# Nanobody designs against a Frankia GNAT family acetyltransferase

Target, an acetyltransferase (GNAT) family protein from Frankia, possibly a single domain: MKIEELEADRTWLAFDPMRQLRPHLTSTGFIRLVNEVQRPEGYRLVASWDGELGRVVAALGFRQLTSLAEGRHIAIDDLTTLLAARGRGHATRLLAWAEREARRLNCENMHLTVGTHRHEAHRLALRAGYAISSFQLSRRL

Starting nanobody, numbered sequentially rather than by an antibody scheme: QVQLVESGGGLVQAGGSLRLSCAASGFTVDDFNSYWYRQAPGKEREWVAAIAGQNGYTEYADSVKGRFTISRDNAKNTVYLQMNSLKPEDTAVYYCYVNLGEDYWGQGTQVTVSA

Predicted starting complex, target first:
């Protein structure tokens, strides 16, 4: 089991786990959006390899931000593990990696956005020491 | 309907070569990552190679790196595995695989490498 921050020529490795989280993605759309739009805006993508499955099965995408409310922090936009690889510690290790990187970057906070229906992800985040700190309210335009 | 149909397996002497094909229908191979797996008798299925949907980047298991080449022909909607310098340890049923939100496996093709 190995963690790799993906550079632009390796973004494709995260497509399968990301499509499980974002079912509307196509391979071309995913790679183009990440490499041409999100990375220039500060998005970074980290993958977890499963030794038994021999491929990337989990991914974490994040940005480093500074806001009036939170100071320097990282915002984890995407955290996903393929169903066949769940319960094997991938998400926990990705979160631990992200915390180490946040400390290296001198961040004061970390945020993880999780849809209200993702109960296992809520439990994982709470066990990892995250607390519920705000509600995200959204309106489709 | 999604289908993956492997072909090209057979019996070959050690040191020989085979080319496997995976004909896909119900999706386009340049839109998704495609994978080859294999399963030897009494062993768990193991990953062999992967090819990226759009840009065609490839990745290989250490056990086959330098001997196997994954490729595809988008016009035929087909993924290939060129297997060179075959060893008896490569004896297995080879499966084509794709994840489209659900797992899809081909039926497999037998490769047997004799000493």
């Amino acid at each position: 089991m190995k963690i790799e921050e993906l550079e632009a020529d390796r973004t494709w490795l995260a497509f399968d786990p990301m499509r499980q989280l974002r079912p509307h993605l196509t391979s071309t759309g995913f790679i183009r959006l990440v490499n041409e739009v999100q990375r220039p805006e500060g998005y970074r993508l980290v993958a977890s390899w499963d030794g038994e499955l021999g491929r990337v099965v989990a991914a974490l995408g994040f940005r480093q931000l500074t806001s009036l409310a939170e100071g320097r922090h990282i915002a984890i936009d995407d955290l996903t593990t393929l169903l066949a690889a769940r319960g094997r510690g991938h998400a926990t290790r990705l979160l631990a990696w992200a915390e180490r990187e946040a400390r290296r970057l001198n961040c004061e906070n970390m945020h993880l956005t999780v849809g209200t229906h993702r109960h296992e992800a809520h439990r994982l985040a709470l066990r990892a020491g995250y607390a519920i700190s705000s509600f995200q309210l959204s309106r489709r335009l | 309907q999604v289908q993956l149909v492997e072909s090209g397996g057979g019996l070959v002497q050690a040191g020989g070569s085979l080319r496997l094909s995976c004909a896909a229908s119900g999706f386009t191979v340049d839109d998704f990552n495609s994978y080859w797996y294999r399963q030897a008798p009494g062993k768990e299925r193991e990953w062999v190679a992967a090819i990226a949907g759009q840009n065609g980047y490839t990745e290989y298991a250490d056990s086959v790196k330098g001997r196997f080449t994954i490729s595809r022909d988008n016009a035929k909607n087909t993924v290939y595995l060129q297997m060179n310098s075959l060893k008896p340890e490569d004896t297995a049923v080879y499966y084509c695989y794709v994840n489209l939100g659900e797992d899809y496996w081909g039926q497999g093709t037998q490769v047997t490498v004799s000493a």

All structures and outcomes described here were computed, and none was measured.

## CDR1 and CDR2 opposite the target's Trp12 and Ser27

The first design introduced A52Y and Q54Y into the starting sequence, the initial template, and was predicted to bind far worse. In the template's CDR2, Ala52 lay against the target's Trp12 and Gln54 against its Thr28. The variant could not be placed reliably on the target. Two bulky rings may have crowded this surface, but their effects could not be separated.

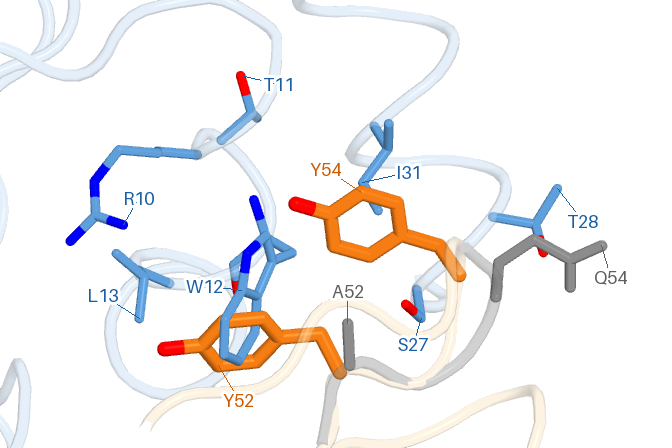
A52Y and Q54Y overlaid on the template's pose near target Trp12, Ser27, Thr28 and Ile31, with old side chains gray, new ones orange and target residues blue. The close-ups each come from a single predicted structure, whose polar contacts are dashed; some don't hold up in repeat predictions, and the text doesn't count them.

The predicted effect of D31M on binding was a large reduction. Asp31, in CDR1, had formed a main-chain hydrogen bond with the target's Ser27, and the methionine variant gave no dependable model. Since methionine retains the same backbone groups, the acidic side chain may have helped position the loop.

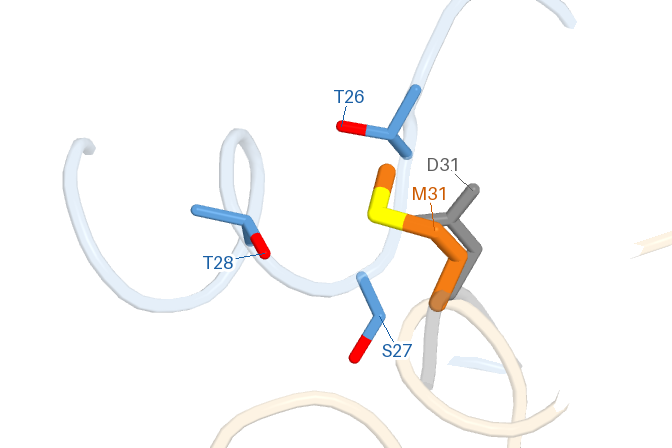
D31M overlaid on the template's pose beside target Thr26, Ser27 and Thr28.

Bearing N33D, the nanobody was expected to bind much less strongly. Asn33 of CDR1 had rested on the target's Trp12 and hydrogen-bonded to its backbone, whereas the variant's placement was uncertain. Aspartate lacks the amide's hydrogen-bond donor and would bring negative charge near the target's Asp16, either of which could explain the loss.

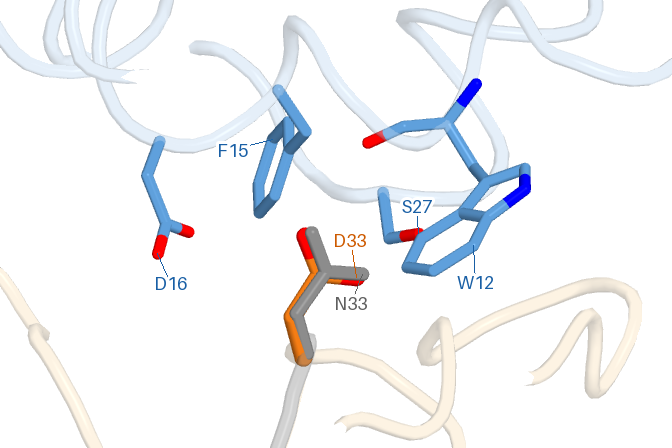
N33D overlaid on the template's pose among target Trp12, Phe15, Asp16 and Ser27.

The Q54H variant was predicted to bind better and became the template. Where glutamine had packed only against the target's Thr28, histidine also reached Ser27 and Ile31, and its backbone hydrogen-bonded to Ser27. A compact, polar ring plausibly suited this helical patch of hydroxyl and aliphatic groups.

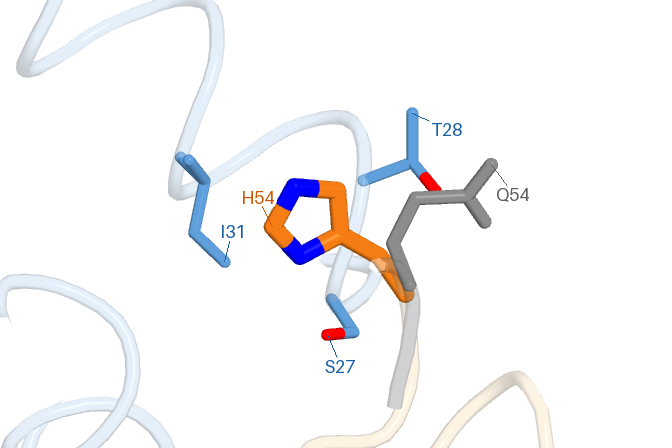
Q54H with target Ser27, Thr28 and Ile31.

Together, D31G and G53N caused a large reduction in predicted binding. In the template, Asp31 only grazed the target's Phe15 and Ser27, and Gly53 of CDR2 grazed Ser27. No convincing complex emerged for the variant. Such light contacts explained little, although removing one glycine and adding another could have reshaped both loops.

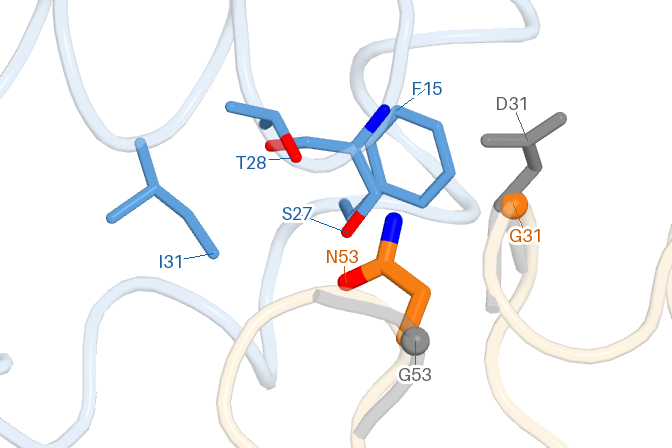
D31G and G53N overlaid on the template's pose near target Phe15, Ser27, Thr28 and Ile31.

With D31E, predicted binding was essentially unchanged, and the template was retained. Glu31 replaced the aspartate's glancing contacts with hydrogen bonds to the backbone of the target's Ser27, to no net benefit. The contrast with methionine suggested that charge or polarity mattered more here than length.

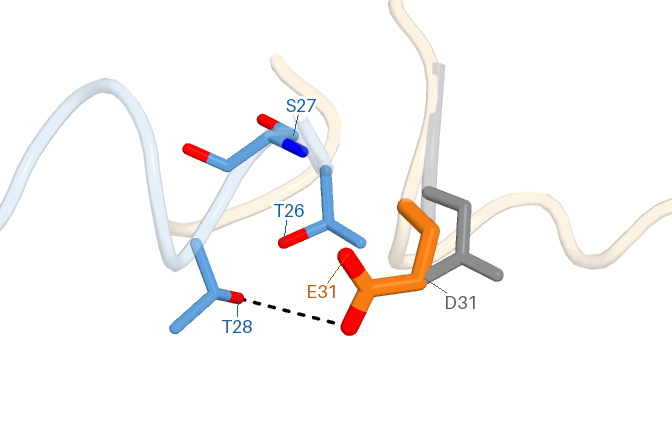
D31E beside target Thr26, Ser27 and Thr28.

## The Asp16 and Arg19 surface and the base of CDR2

The Y35V variant was predicted to bind far worse. Tyr35 of CDR1 had hydrogen-bonded to the target's Asp16 while lying against both Asp16 and Arg55. The valine variant had no well-defined binding mode, probably because this short side chain offered neither the hydroxyl nor the reach to bridge those residues.

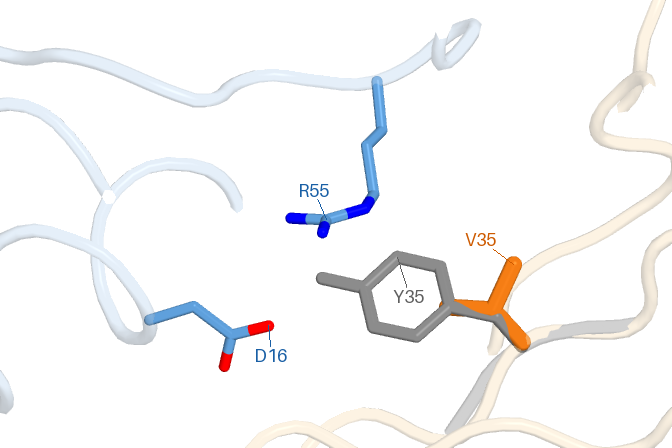
Y35V overlaid on the template's pose with target Asp16 and Arg55.

The computed effect of I51P with L100R was a steep drop in binding. Ile51 of CDR2 had scarcely met the target's Trp12, while the backbone of Leu100, in CDR3, hydrogen-bonded to Arg19. The variant could not be modelled reliably in complex. Proline might have distorted the strand leading into CDR2, or the new arginine might have repelled Arg19.

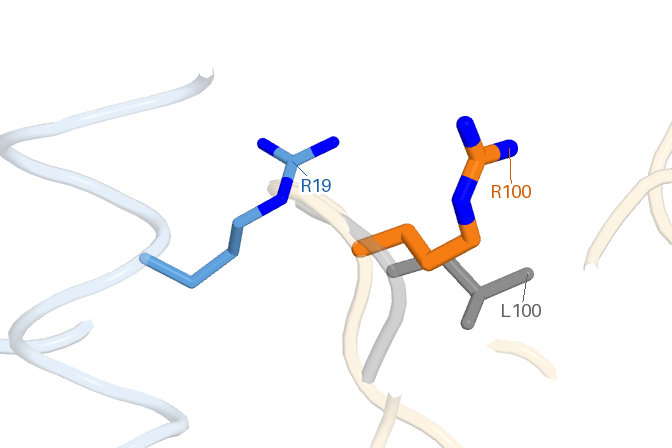
L100R, from the paired design, beside target Arg19.

Carrying I51L alone, the nanobody was expected to bind less strongly. Like isoleucine, leucine made only marginal contact with the target's Trp12, and the binder's Asn99 gained packing against Asp16. These contacts did not account for the decline. The β-branched isoleucine may have supported the strand better.

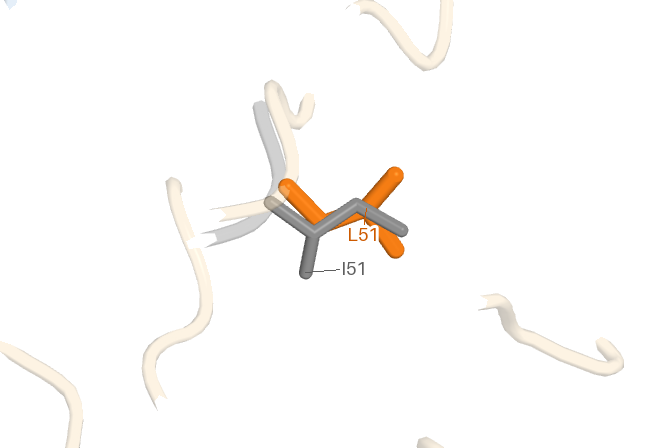
I51L, with no target residue close enough to be drawn.

## The Trp12 face and CDR3

The A50I variant was predicted to bind much worse. Ala50 of CDR2 had sat directly against the target's Trp12, and isoleucine left the complex without a trustworthy model. The indole ring probably allowed room for little more than a methyl group.

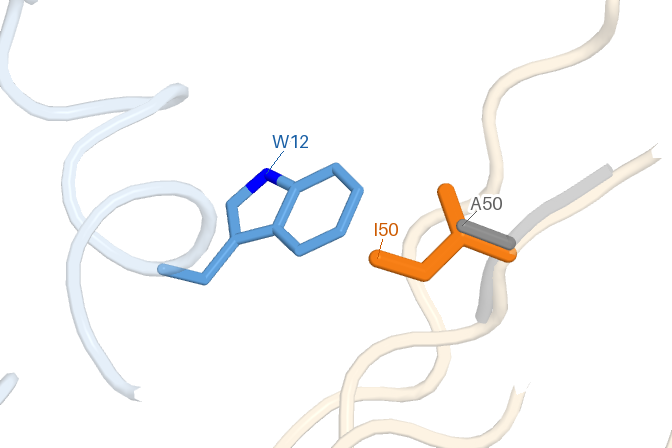
A50I beside target Trp12.

The predicted effect of Y57A was an improvement, and this design became the template. Tyr57 of CDR2 had packed against the target's Asp9 and Trp12, whereas alanine kept only the Trp12 contact. The smaller side chain may have let the tryptophan settle more comfortably, or relieved an unfavorable approach to the aspartate.

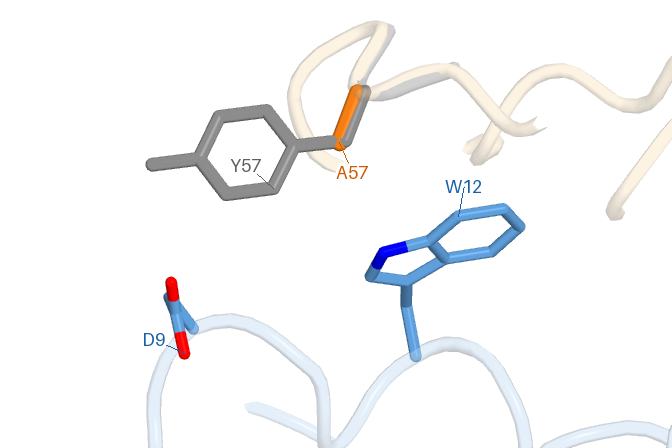
Y57A with target Asp9 and Trp12.

With Y97W, the nanobody was expected to bind far less strongly. Tyr97 of CDR3 had both packed against the target's Arg55 and hydrogen-bonded to it. Tryptophan preserved the packing but lost the bond, suggesting that the phenolic hydroxyl, an acceptor for the guanidinium group, mattered beyond aromatic surface alone.

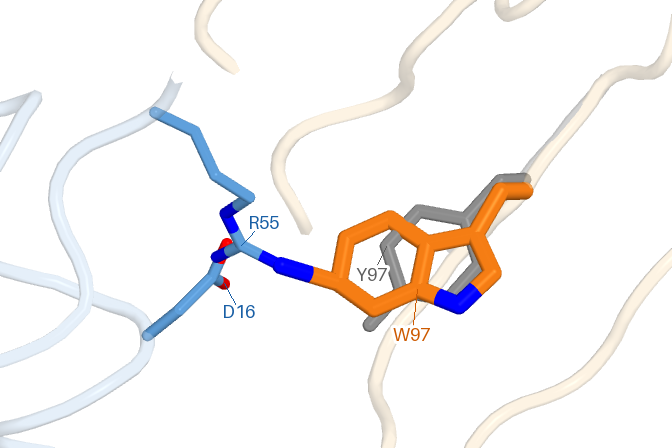
Y97W with target Asp16 and Arg55.

The G53P and N99F variant was predicted to bind about equally and was not carried forward. Pro53 pressed on the target's Ser27, which glycine had only brushed. In CDR3, Asn99 had lightly touched Asp16, Arg55 and Leu82, whereas Phe99 packed against Asp16, Gln20 and Leu82. The binder's Asp31 gained a backbone hydrogen bond to Ser27. Its His54 gained hydrogen bonds to Ser27 and Thr28 but lost its backbone bond and its packing on Ser27 and Ile31. These gains and losses may have cancelled.

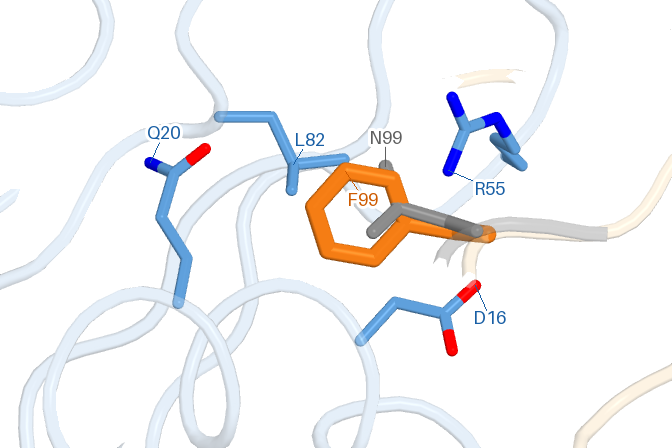
N99F, from the paired design, among target Asp16, Gln20, Arg55 and Leu82.

## CDR1 and its neighbors

Combining D31T and I51N reduced predicted binding. In this template Asp31 again shared a main-chain hydrogen bond with the target's Ser27, whereas threonine merely skimmed Phe15 and Ser27. Asn51, like isoleucine, hardly reached Trp12, and the binder's His54 lost its packing on Thr28. Either mutation could have shifted the loops, as both positions had been sensitive to single changes.

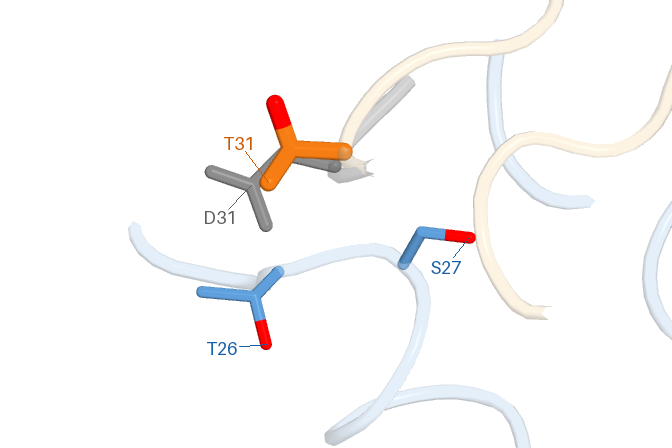
D31T, from the paired design, beside target Thr26 and Ser27.

Bearing N33Y and L100T, the nanobody was expected to bind much more weakly. Asn33 had contacted the target's Trp12 through packing and a hydrogen bond, and the Leu100 backbone had bonded to Arg19. Neither interaction could be assessed in the variant, whose position was unresolved. Tyrosine may have been too large beside Trp12, though threonine could also have altered CDR3.

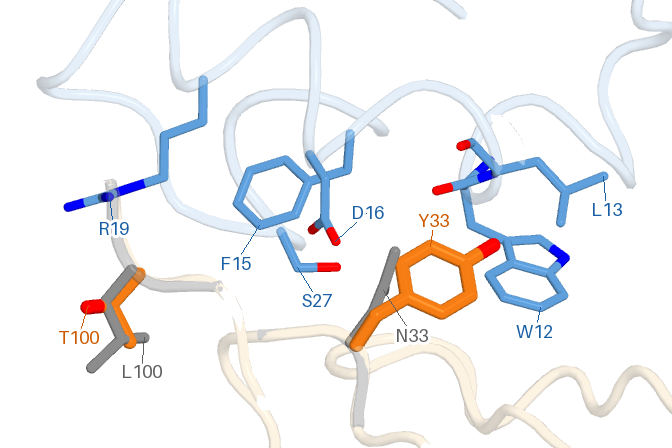
N33Y and L100T overlaid on the template's pose near target Trp12, Phe15, Asp16 and Arg19.

The F32I and Y35W variant was predicted to bind far worse. Phe32 of CDR1 had lain against the target's Phe15 and Arg19, and Tyr35 had bridged Asp16 and Arg55. No reliable complex was obtained. Isoleucine removed a ring suited to aromatic and cationic partners, and tryptophan, like valine earlier, lacked the hydroxyl that bonded to Asp16. Either loss could have been responsible.

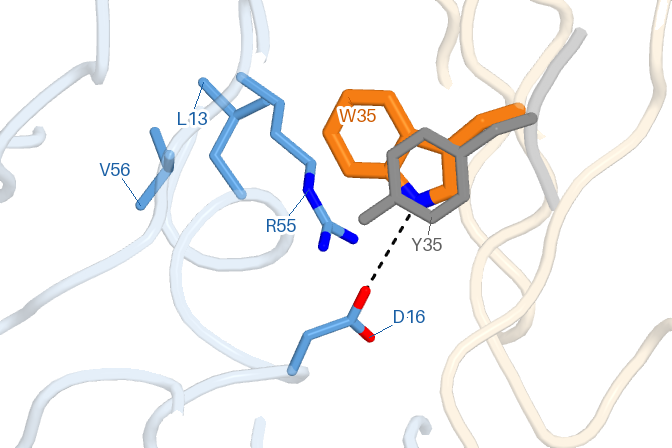
Y35W, from the paired design, with target Leu13, Asp16, Arg55 and Val56.

The computed effect of D30E with A52G was an improvement, and both mutations were kept. In CDR1, Asp30 had grazed the target's Ser27 and Thr28, while glutamate grazed only Ser27. Gly52 gave up most of alanine's contact with Trp12. The binder's His54 exchanged its backbone hydrogen bond to Ser27 for a hydrogen bond to Thr28. Extra room or flexibility may have let CDR2 reseat, but neither mutation was tested alone.

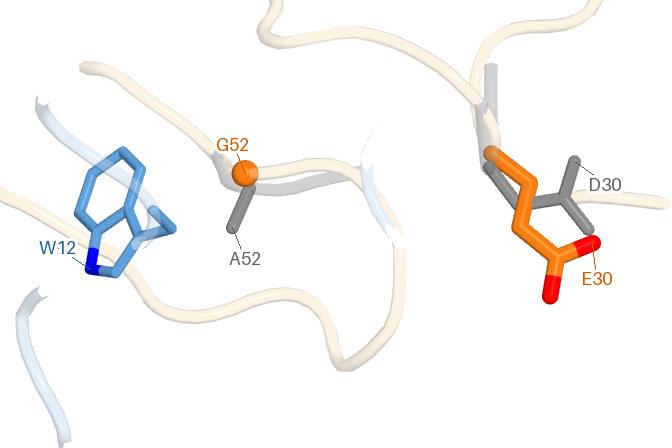
A52G and D30E, with target Trp12.

## The assembled interface

The best design overall carried D30E, A52G, Q54H and Y57A. It was predicted to bind far better than the starting nanobody, with a confidently modelled interface.

Final sequence: QVQLVESGGGLVQAGGSLRLSCAASGFTVEDFNSYWYRQAPGKEREWVAAIGGHNGATEYADSVKGRFTISRDNAKNTVYLQMNSLKPEDTAVYYCYVNLGEDYWGQGTQVTVSA

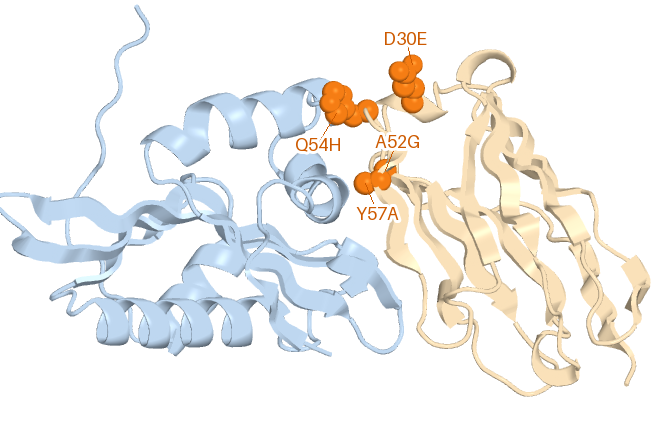
The final complex, with the target pale blue, the nanobody pale orange and side chains that differ from the start shown as orange spheres.

The predictions favored small binder residues around the target's Trp12: alanine at 50 and 57, with Asn33 bonding to the tryptophan's backbone. Glycine at 52 was favored only in combination with Glu30. Along the target's Ser27, Thr28 and Ile31, they favored histidine at binder position 54 and an acidic residue at 31.

The target's Asp16 and Arg55 were best served by the binder's Tyr35 and Tyr97, each providing a ring and a hydroxyl. The binder's Phe32 against Phe15 and Arg19, and its Leu100 backbone bond to Arg19, persisted, although both positions were changed only in pairs. Untested binder residues also contributed contacts: Tyr37 bonded to the target's Leu53 backbone and Arg55, Trp47 packed on Gly54, and Glu59 formed a salt bridge with Arg10 while lying against Trp12 and Trp49. The binder's Glu44 remained near the like-charged Glu52 of the target, with unknown effect.

The predictions argued against adding bulk beside Trp12, placing an acid at binder position 33 or methionine at 31, and replacing Tyr35, Tyr97 or the lightly contacting Ile51.